# Mutating a minibinder against 6,7-dimethyl-8-ribityllumazine synthase

The surface this binder covers is mostly one exposed helix, where hydrophobic side chains lie among acidic ones, together with adjoining loops and a few helical residues from later in the chain. It belongs to 6,7-dimethyl-8-ribityllumazine synthase from Pseudomonadota, an enzyme of riboflavin biosynthesis.

Target sequence: MHKGPTIAVIIGSFHRAYGEIMLAQARDTAISVGLQLDEPVWVPGSMEKPLALKKALKRADIVGAVTLGIIERGETGHGLVMAQAVIKSIIDLQLETMKPIGVGILGPEITAEQIQPRLEPYARDAVLAVSSMLRETENIPI

Starting binder, 87 residues: SAADENAIAAEYFKNKLKRLLEKFMRGDFSRFAGGGGDFEDLSPEEKKKLFLERMEELAEALSLYADEEEIEEARKAVEFARRLFAQ

The predicted pose of the binder on its target:
Amino acid sequence: MHKGPTIAVIIGSFHRAYGEIMLAQARDTAISVGLQLDEPVWVPGSMEKPLALKKALKRADIVGAVTLGIIERGETGHGLVMAQAVIKSIIDLQLETMKPIGVGILGPEITAEQIQPRLEPYARDAVLAVSSMLRETENIPI
Amino acid sequence: SAADENAIAAEYFKNKLKRLLEKFMRGDFSRFAGGGGDFEDLSPEEKKKLFLERMEELAEALSLYADEEEIEEARKAVEFARRLFAQ
Repeated sequence: MHKGPTIAVIIGSFHRAYGEIMLAQARDTAISVGLQLDEPVWVPGSMEKPLALKKALKRADIVGAVTLGIIERGETGHGLVMAQAVIKSIIDLQLETMKPIGVGILGPEITAEQIQPRLEPYARDAVLAVSSMLRETENIPI
Repeated sequence: SAADENAIAAEYFKNKLKRLLEKFMRGDFSRFAGGGGDFEDLSPEEKKKLFLERMEELAEALSLYADEEEIEEARKAVEFARRLFAQ
């Protein structure tokens, strides 16, 4: 069996059971596109994802990453501010490391009824984005 | 409301395992997770091995959220599939 390139998986643990569903879909999608998922790294929430992503992407054997989870509506309404900061950091990490990061983060402002049907497509699309970027940039000289 | 994330996960993994087991038992290895790509290039034996490995992973995930009776049912079903693969 051919082992494909390895990507990191960083998952927020606040909604642990939903994170496990997203991980399961990410694993299925990785198999279908010929990628290997590394052991998942669980972090408390989205604010911790940029640090974990940076640490993982420093490894030479990691060619990209996916990050998964949910930014729920909080009582204080700070979910939007957090989402903006986290997404900006992830974009910067891609440029810094020259490695693709697929984002499957539900929210901000997501309701409970909106969560369940989105778990699988968000996780799948995050992995597909990494797969696509690895193929599309393969021949671009630096 | 009263949505229980653990109950949702248990049902999810139970159903996902059931569908994969059904495909394995009838020899339907045409697709994995709705995708084509590198999976379709695998030999039939490699496909069966991947299905079995994935079923084992799903049973483990189910064990985190399901009750004891459901876990035992899943474990027995996967063991039966494993024995069929070894023949």

The binder meets this surface with helix 1, helix 2 and the loop between them. Each mutant is made from, and compared with, the best design so far, called the template. All structures and binding effects here come from calculation rather than experiment.

## L64E

L64E, in helix 2, is predicted to leave binding about the same. The binder's Leu64 only grazes target Glu20, and the glutamate finds no lasting partner, which suggests a peripheral position. The starting design remains the template.

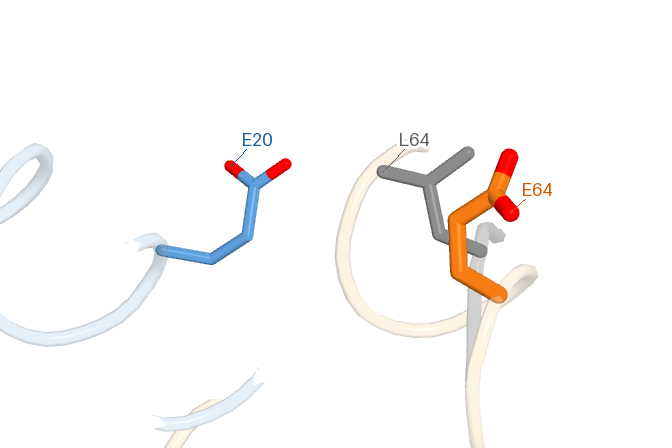
L64E beside target Glu20, with the old side chain in gray, the new one in orange and the target in blue. These views use one predicted model apiece and draw its polar contacts as dashes; the discussion ignores those that don't recur across predictions.

## F32R

The loop mutation F32R is expected to reduce affinity. Binder Phe32 rests against target Asp28 and Ile31, whereas arginine merely brushes target Ser32, and binder Asp38 loses touch with target Gly34. The aromatic ring probably helps seat the whole loop.

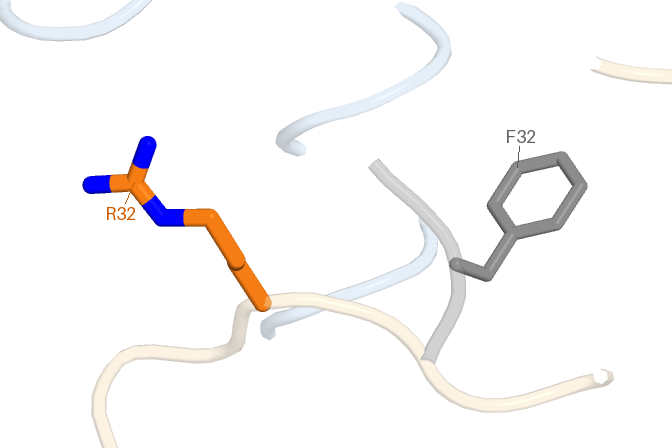
F32R, with the old binder laid onto the new pose and no target residue near enough to draw.

## E5K+R54I

This mutant is predicted to bind far worse. In the template, Glu5 of helix 1 hydrogen-bonds to target His15 and lies against target Tyr18. Arg54 of helix 2 engages the target through a hydrogen bond to the Ala24 backbone, packing with Arg27 and a salt bridge to Asp28. The mutant cannot be placed reliably, and either the charge reversal or the loss of arginine could be responsible.

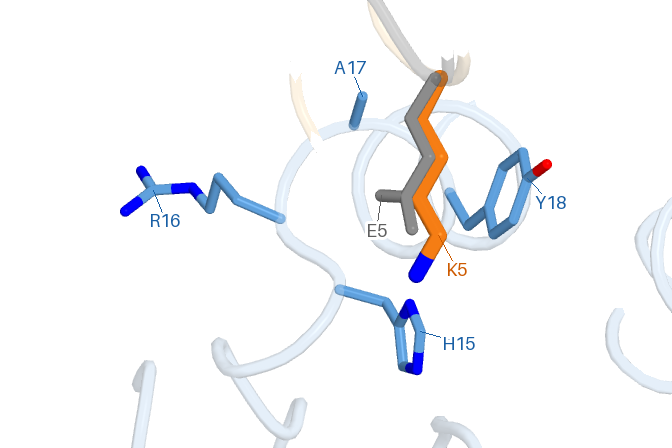
E5K laid onto the template's pose, near target His15, Arg16, Ala17 and Tyr18.

## F13N+F32I

The calculation strongly disfavors F13N+F32I. Phe13, in the binder's helix 1, normally covers target Glu20, Ile21 and Ala24, a partly hydrophobic patch that small, polar asparagine probably suits poorly. With the loop's Phe32 ring also gone and the binding mode uncertain, the two effects cannot be separated.

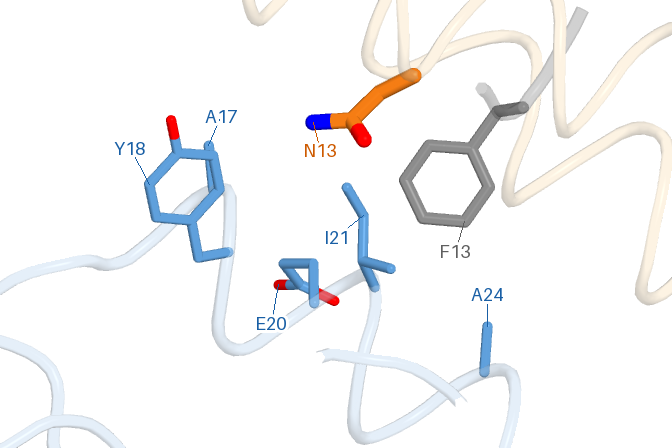
F13N superimposed on the template's pose, with target residues including Glu20, Ile21 and Ala24.

## E5V+N6V

E5V+N6V is predicted to weaken binding greatly. Valine cannot reproduce the hydrogen bond from binder Glu5 to target His15, while binder Asn6 has only a glancing contact with target Ala17 to lose. No dependable complex emerges. Adjacent beta-branched residues may also destabilize the start of helix 1.

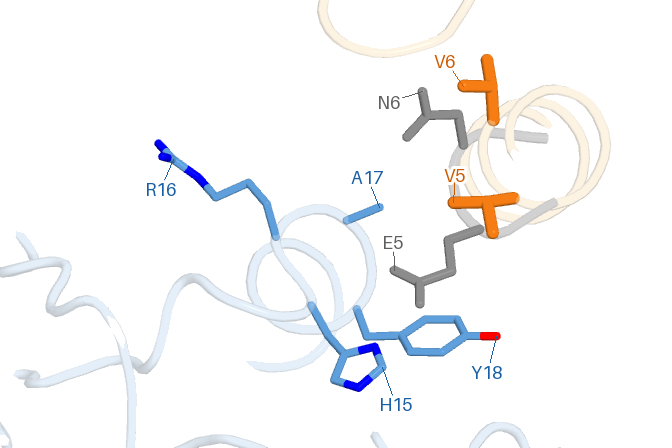
E5V+N6V laid onto the template's pose, beside target His15 through Tyr18.

## E5D

With E5D alone, the design is predicted to bind worse. Aspartate keeps the charge but loses the hydrogen bond, only skimming target His15, Ala17 and Tyr18. It is one methylene shorter than glutamate, so reach appears to matter here.

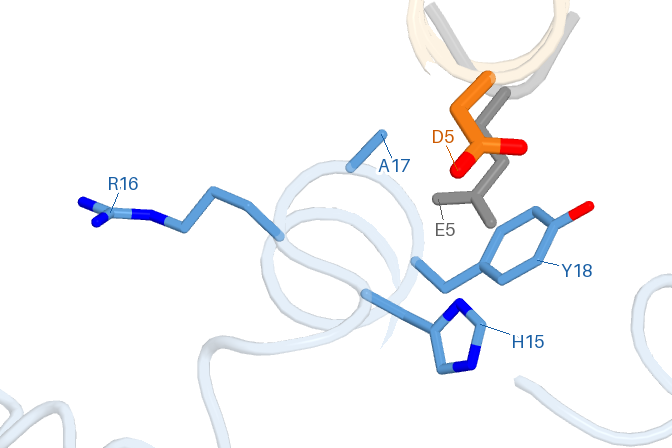
E5D with target His15, Arg16, Ala17 and Tyr18.

## F32N+E46M

The pair F32N+E46M is disfavored by the calculation. Asparagine trades the ring's packing against target Asp28 and Ile31 for a faint touch on target Ser32, and binder Ala33 also leaves that aspartate. In helix 2, methionine drops Glu46's marginal contact with target Met1. The resemblance to F32R points to the loop mutation, although it is not isolated here.

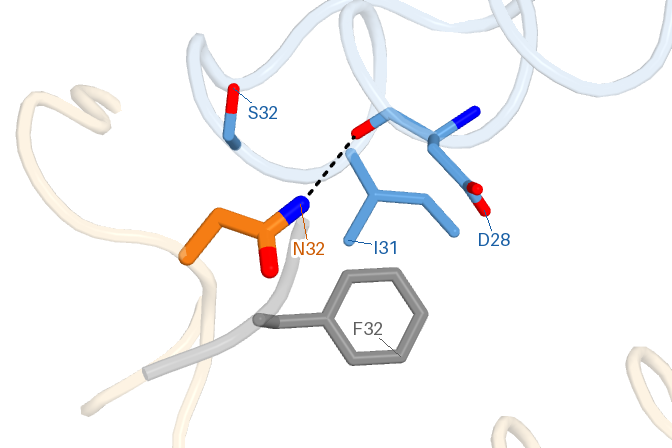
F32N with target Asp28, Ile31 and Ser32.

## A9I+F13L

Lower affinity is expected for A9I+F13L. Binder Ala9 sits just within reach of target Ala17 and Ile21, one helical turn from binder Phe13. Isoleucine may crowd that space, or leucine may cover less than the ring does, but the modelled complex is too uncertain to tell.

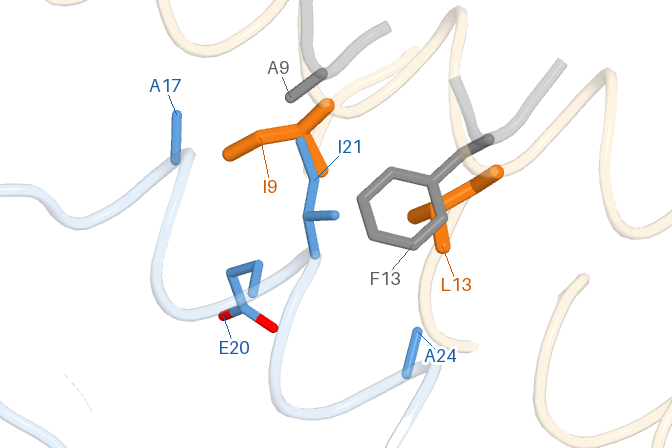
A9I+F13L with target Ala17, Glu20, Ile21 and Ala24.

## Y12E

Y12E, in helix 1, is predicted to weaken binding sharply. The tyrosine lies against target Ile21 and Glu120 and hydrogen-bonds to the latter, while the mutant has no well-defined placement. Glutamate likely both sacrifices the ring's packing and brings a repelling charge toward target Glu120.

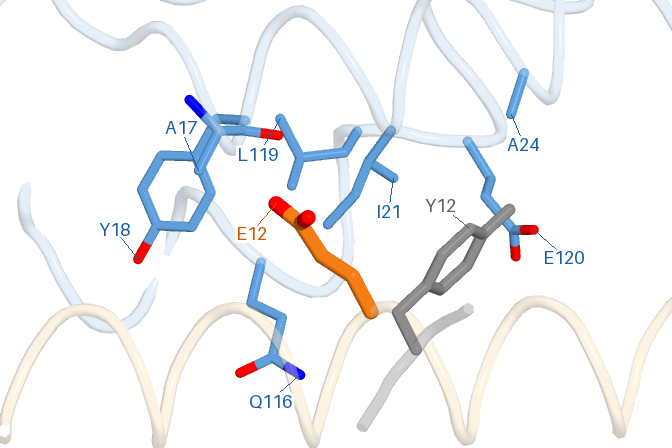
Y12E laid onto the template's pose, with target residues including Tyr18, Ile21, Gln116 and Glu120.

## E5D+F13V

Combining E5D with F13V gives a mutant predicted to bind far worse. Its contacts cannot be read with confidence. Because E5D alone costs less, valine probably adds to the damage by falling short of target Glu20, Ile21 and Ala24.

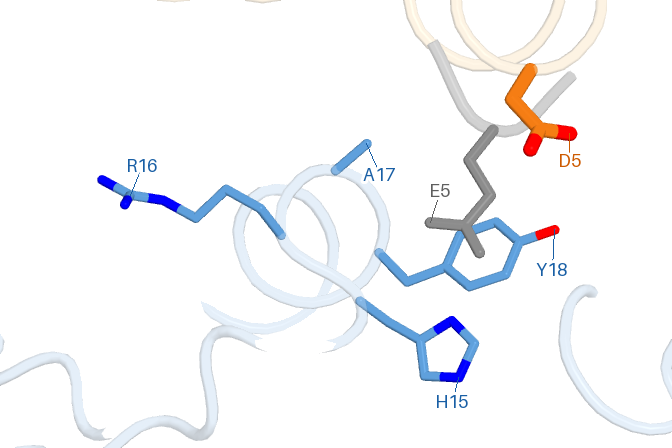
E5D overlaid on the template's pose, near target His15 through Tyr18.

## E5M+Y65I

A large loss of affinity is expected from E5M+Y65I. Methionine has length but lacks the carboxylate that bonds to target His15, and isoleucine removes the helix 2 ring that leans on target Ala17 and Glu20. The mutant's position on the target is unresolved, and either change may contribute.

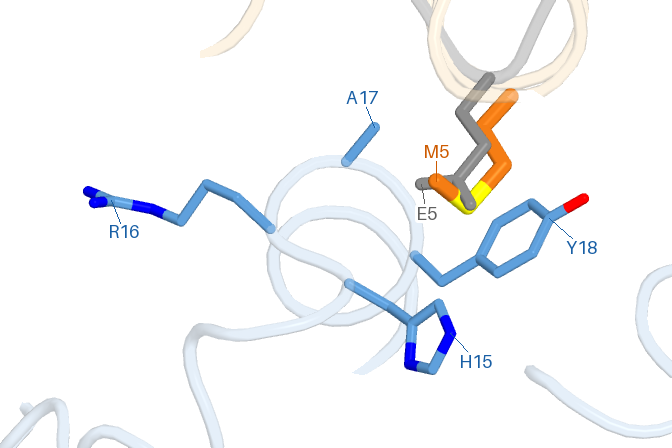
E5M with target His15, Arg16, Ala17 and Tyr18.

## F13S

On its own, F13S is strongly disfavored by the calculation. No trustworthy arrangement is found once serine replaces the ring over target Glu20, Ile21 and Ala24. This single mutation supports the inference that binder position 13 needs a large hydrophobic surface.

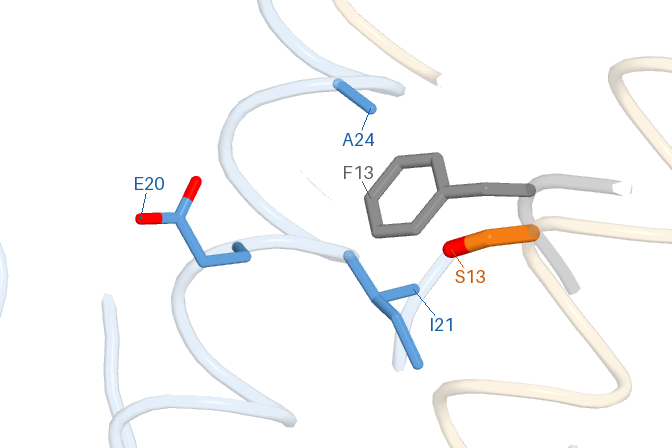
F13S with target Glu20, Ile21 and Ala24.

## R26K+A61V

This mutant is predicted to bind better. Neither arginine nor lysine at binder position 26 holds a contact with the target, while Val61 in helix 2 just reaches target Glu20, which alanine does not. So small a change hardly explains the gain, and neither mutation can be credited alone. Both are carried forward in the new template.

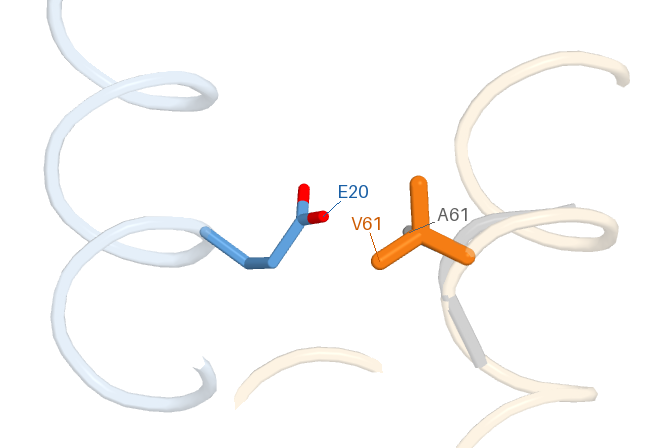
A61V beside target Glu20.

## K23R

Predicted binding is essentially unchanged by K23R. Both side chains are positive, and neither engages the target steadily from this site in helix 1. The template keeps Lys23.

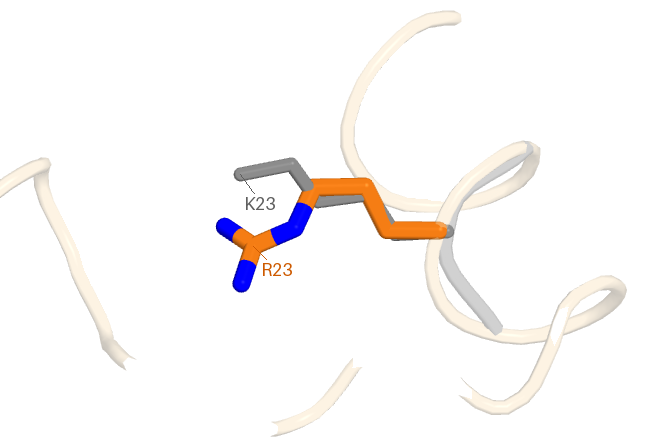
K23R, with no target residue close enough to draw.

## F39G+E60D

F39G+E60D is expected to reduce affinity. Glycine removes binder Phe39's light contact with target Ile31 and Ser32, while binder position 60 stays off the interface. The loop shifts: binder Phe32 and Ala33 leave target Asp28, and binder Asp38 leaves target Gly34. A new salt bridge from binder Arg31 to target Asp28 apparently fails to compensate. Glycine may loosen the loop, though aspartate could also weaken helix 2.

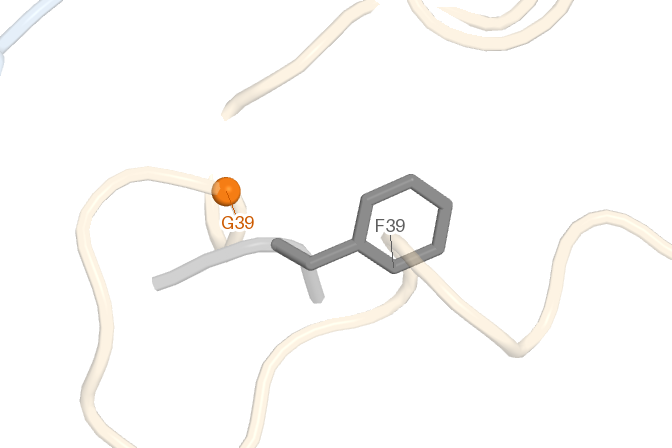
F39G, with the old binder laid onto the new pose and no target residue within drawing range.

## A9W

The A9W mutant is predicted to bind far worse. Alanine lightly touches target Ala17 and Ile21, and with tryptophan the binder cannot be docked convincingly. The bulky indole probably has no room and pushes helix 1 away, so a residue with little contact is not necessarily free to grow.

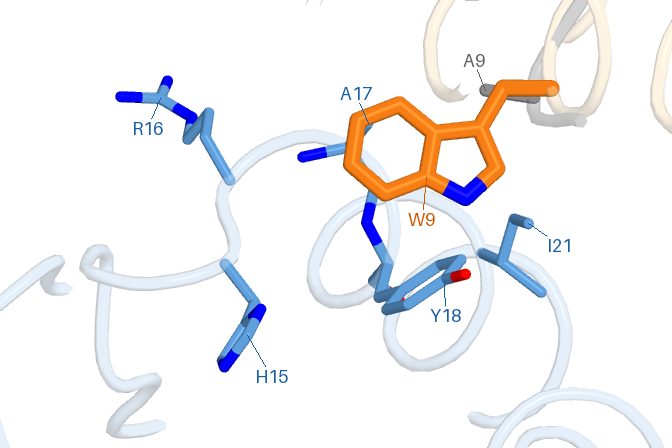
A9W laid onto the template's pose, with target residues including Ala17, Tyr18 and Ile21.

## D38R+F39Y

The calculation is roughly indifferent to D38R+F39Y. Binder Arg38 keeps the contact with target Gly34 and adds target Val33, and binder Tyr39 sits more fully on target Ile31 and Ser32 than phenylalanine does. However, binder Leu50 loses its packing with target Ile31. Gains and losses may cancel, and neither mutation is kept.

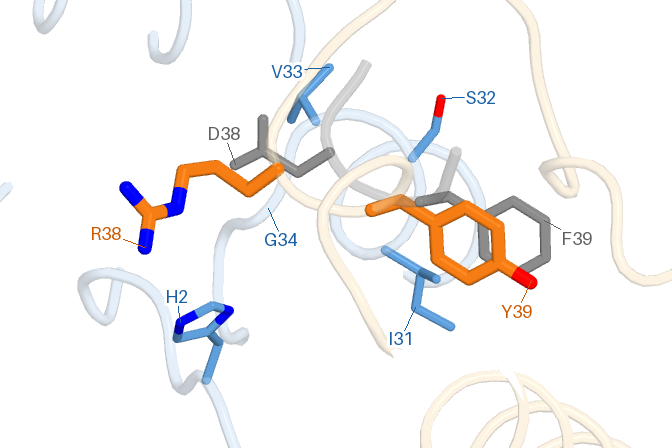
D38R+F39Y with target His2, Ile31, Ser32, Val33 and Gly34.

## L50I

L50I, in helix 2, is expected to enhance affinity. Both isomers press against target Ile31, and the differences appear in the loop. Binder Asp38 gains a salt bridge to target Arg135, while binder Phe39 settles onto target Ile31 and forms a backbone-to-backbone hydrogen bond with target Ser32. Isoleucine's shape may let the loop sit closer. L50I joins the template.

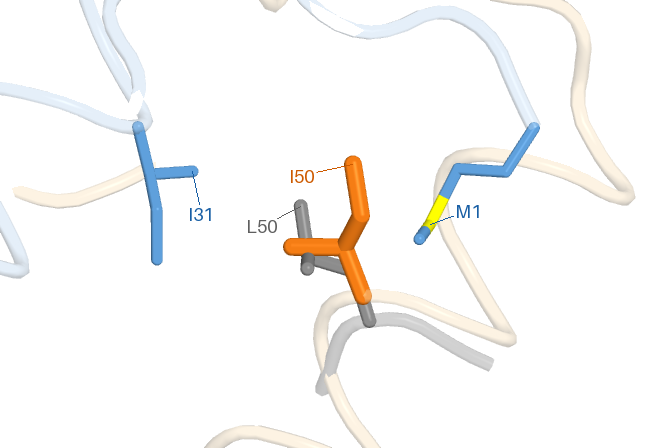
L50I with target Met1 and Ile31.

## F39L

F39L is predicted to weaken binding. Leucine keeps neither the ring's packing with target Ile31 and Ser32 nor the backbone hydrogen bond. Binder Asp38 also loses its backbone bond to target Ser32 and its contact with target Val33, and binder Ala33 leaves target Asp28. Taken with the glycine and tyrosine mutants, this suggests that an aromatic ring holds the loop in place. The template keeps Phe39.

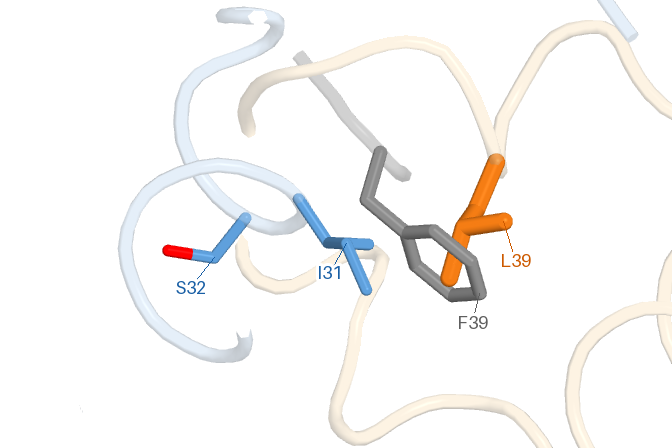
F39L with target Ile31 and Ser32.

## R26K+L50I+A61V

The best design overall carries R26K+L50I+A61V. It is predicted to bind far better than the starting design, and its interface is modelled with confidence.

Final sequence: SAADENAIAAEYFKNKLKRLLEKFMKGDFSRFAGGGGDFEDLSPEEKKKIFLERMEELAEVLSLYADEEEIEEARKAVEFARRLFAQ

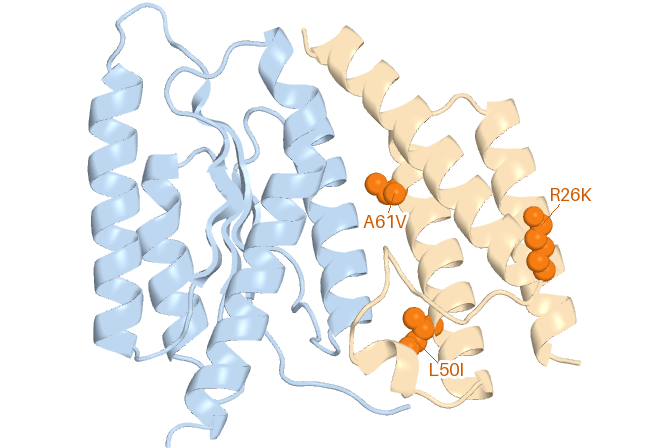
The final complex, with the target in pale blue, the binder in pale orange and side chains that differ from the start as orange spheres.

## What this target wants from a binder

In helix 1, the predictions favor a full-length glutamate at position 5 to reach target His15, a small residue at 9, tyrosine at 12 for target Ile21 and Glu120, and phenylalanine at 13 over target Glu20, Ile21 and Ala24. Binder Ile8 against target Tyr18 and binder Lys16 paired with target Asp28 persist, though neither is tested.

In the loop, they favor aromatic rings at binder positions 32 and 39, gathered around target Ile31 along with isoleucine at 50 in helix 2. Binder Arg54, bridging to target Asp28, and binder Tyr65, lying on target Ala17 and Glu20, seem worth keeping, as do the binder's Lys26 and Val61, but the evidence for each comes from double mutants.

The calculations argue against shortening binder Glu5 or removing its charge, adding bulk at position 9, placing an acid opposite target Glu120, and exchanging interface rings for small, charged or aliphatic side chains.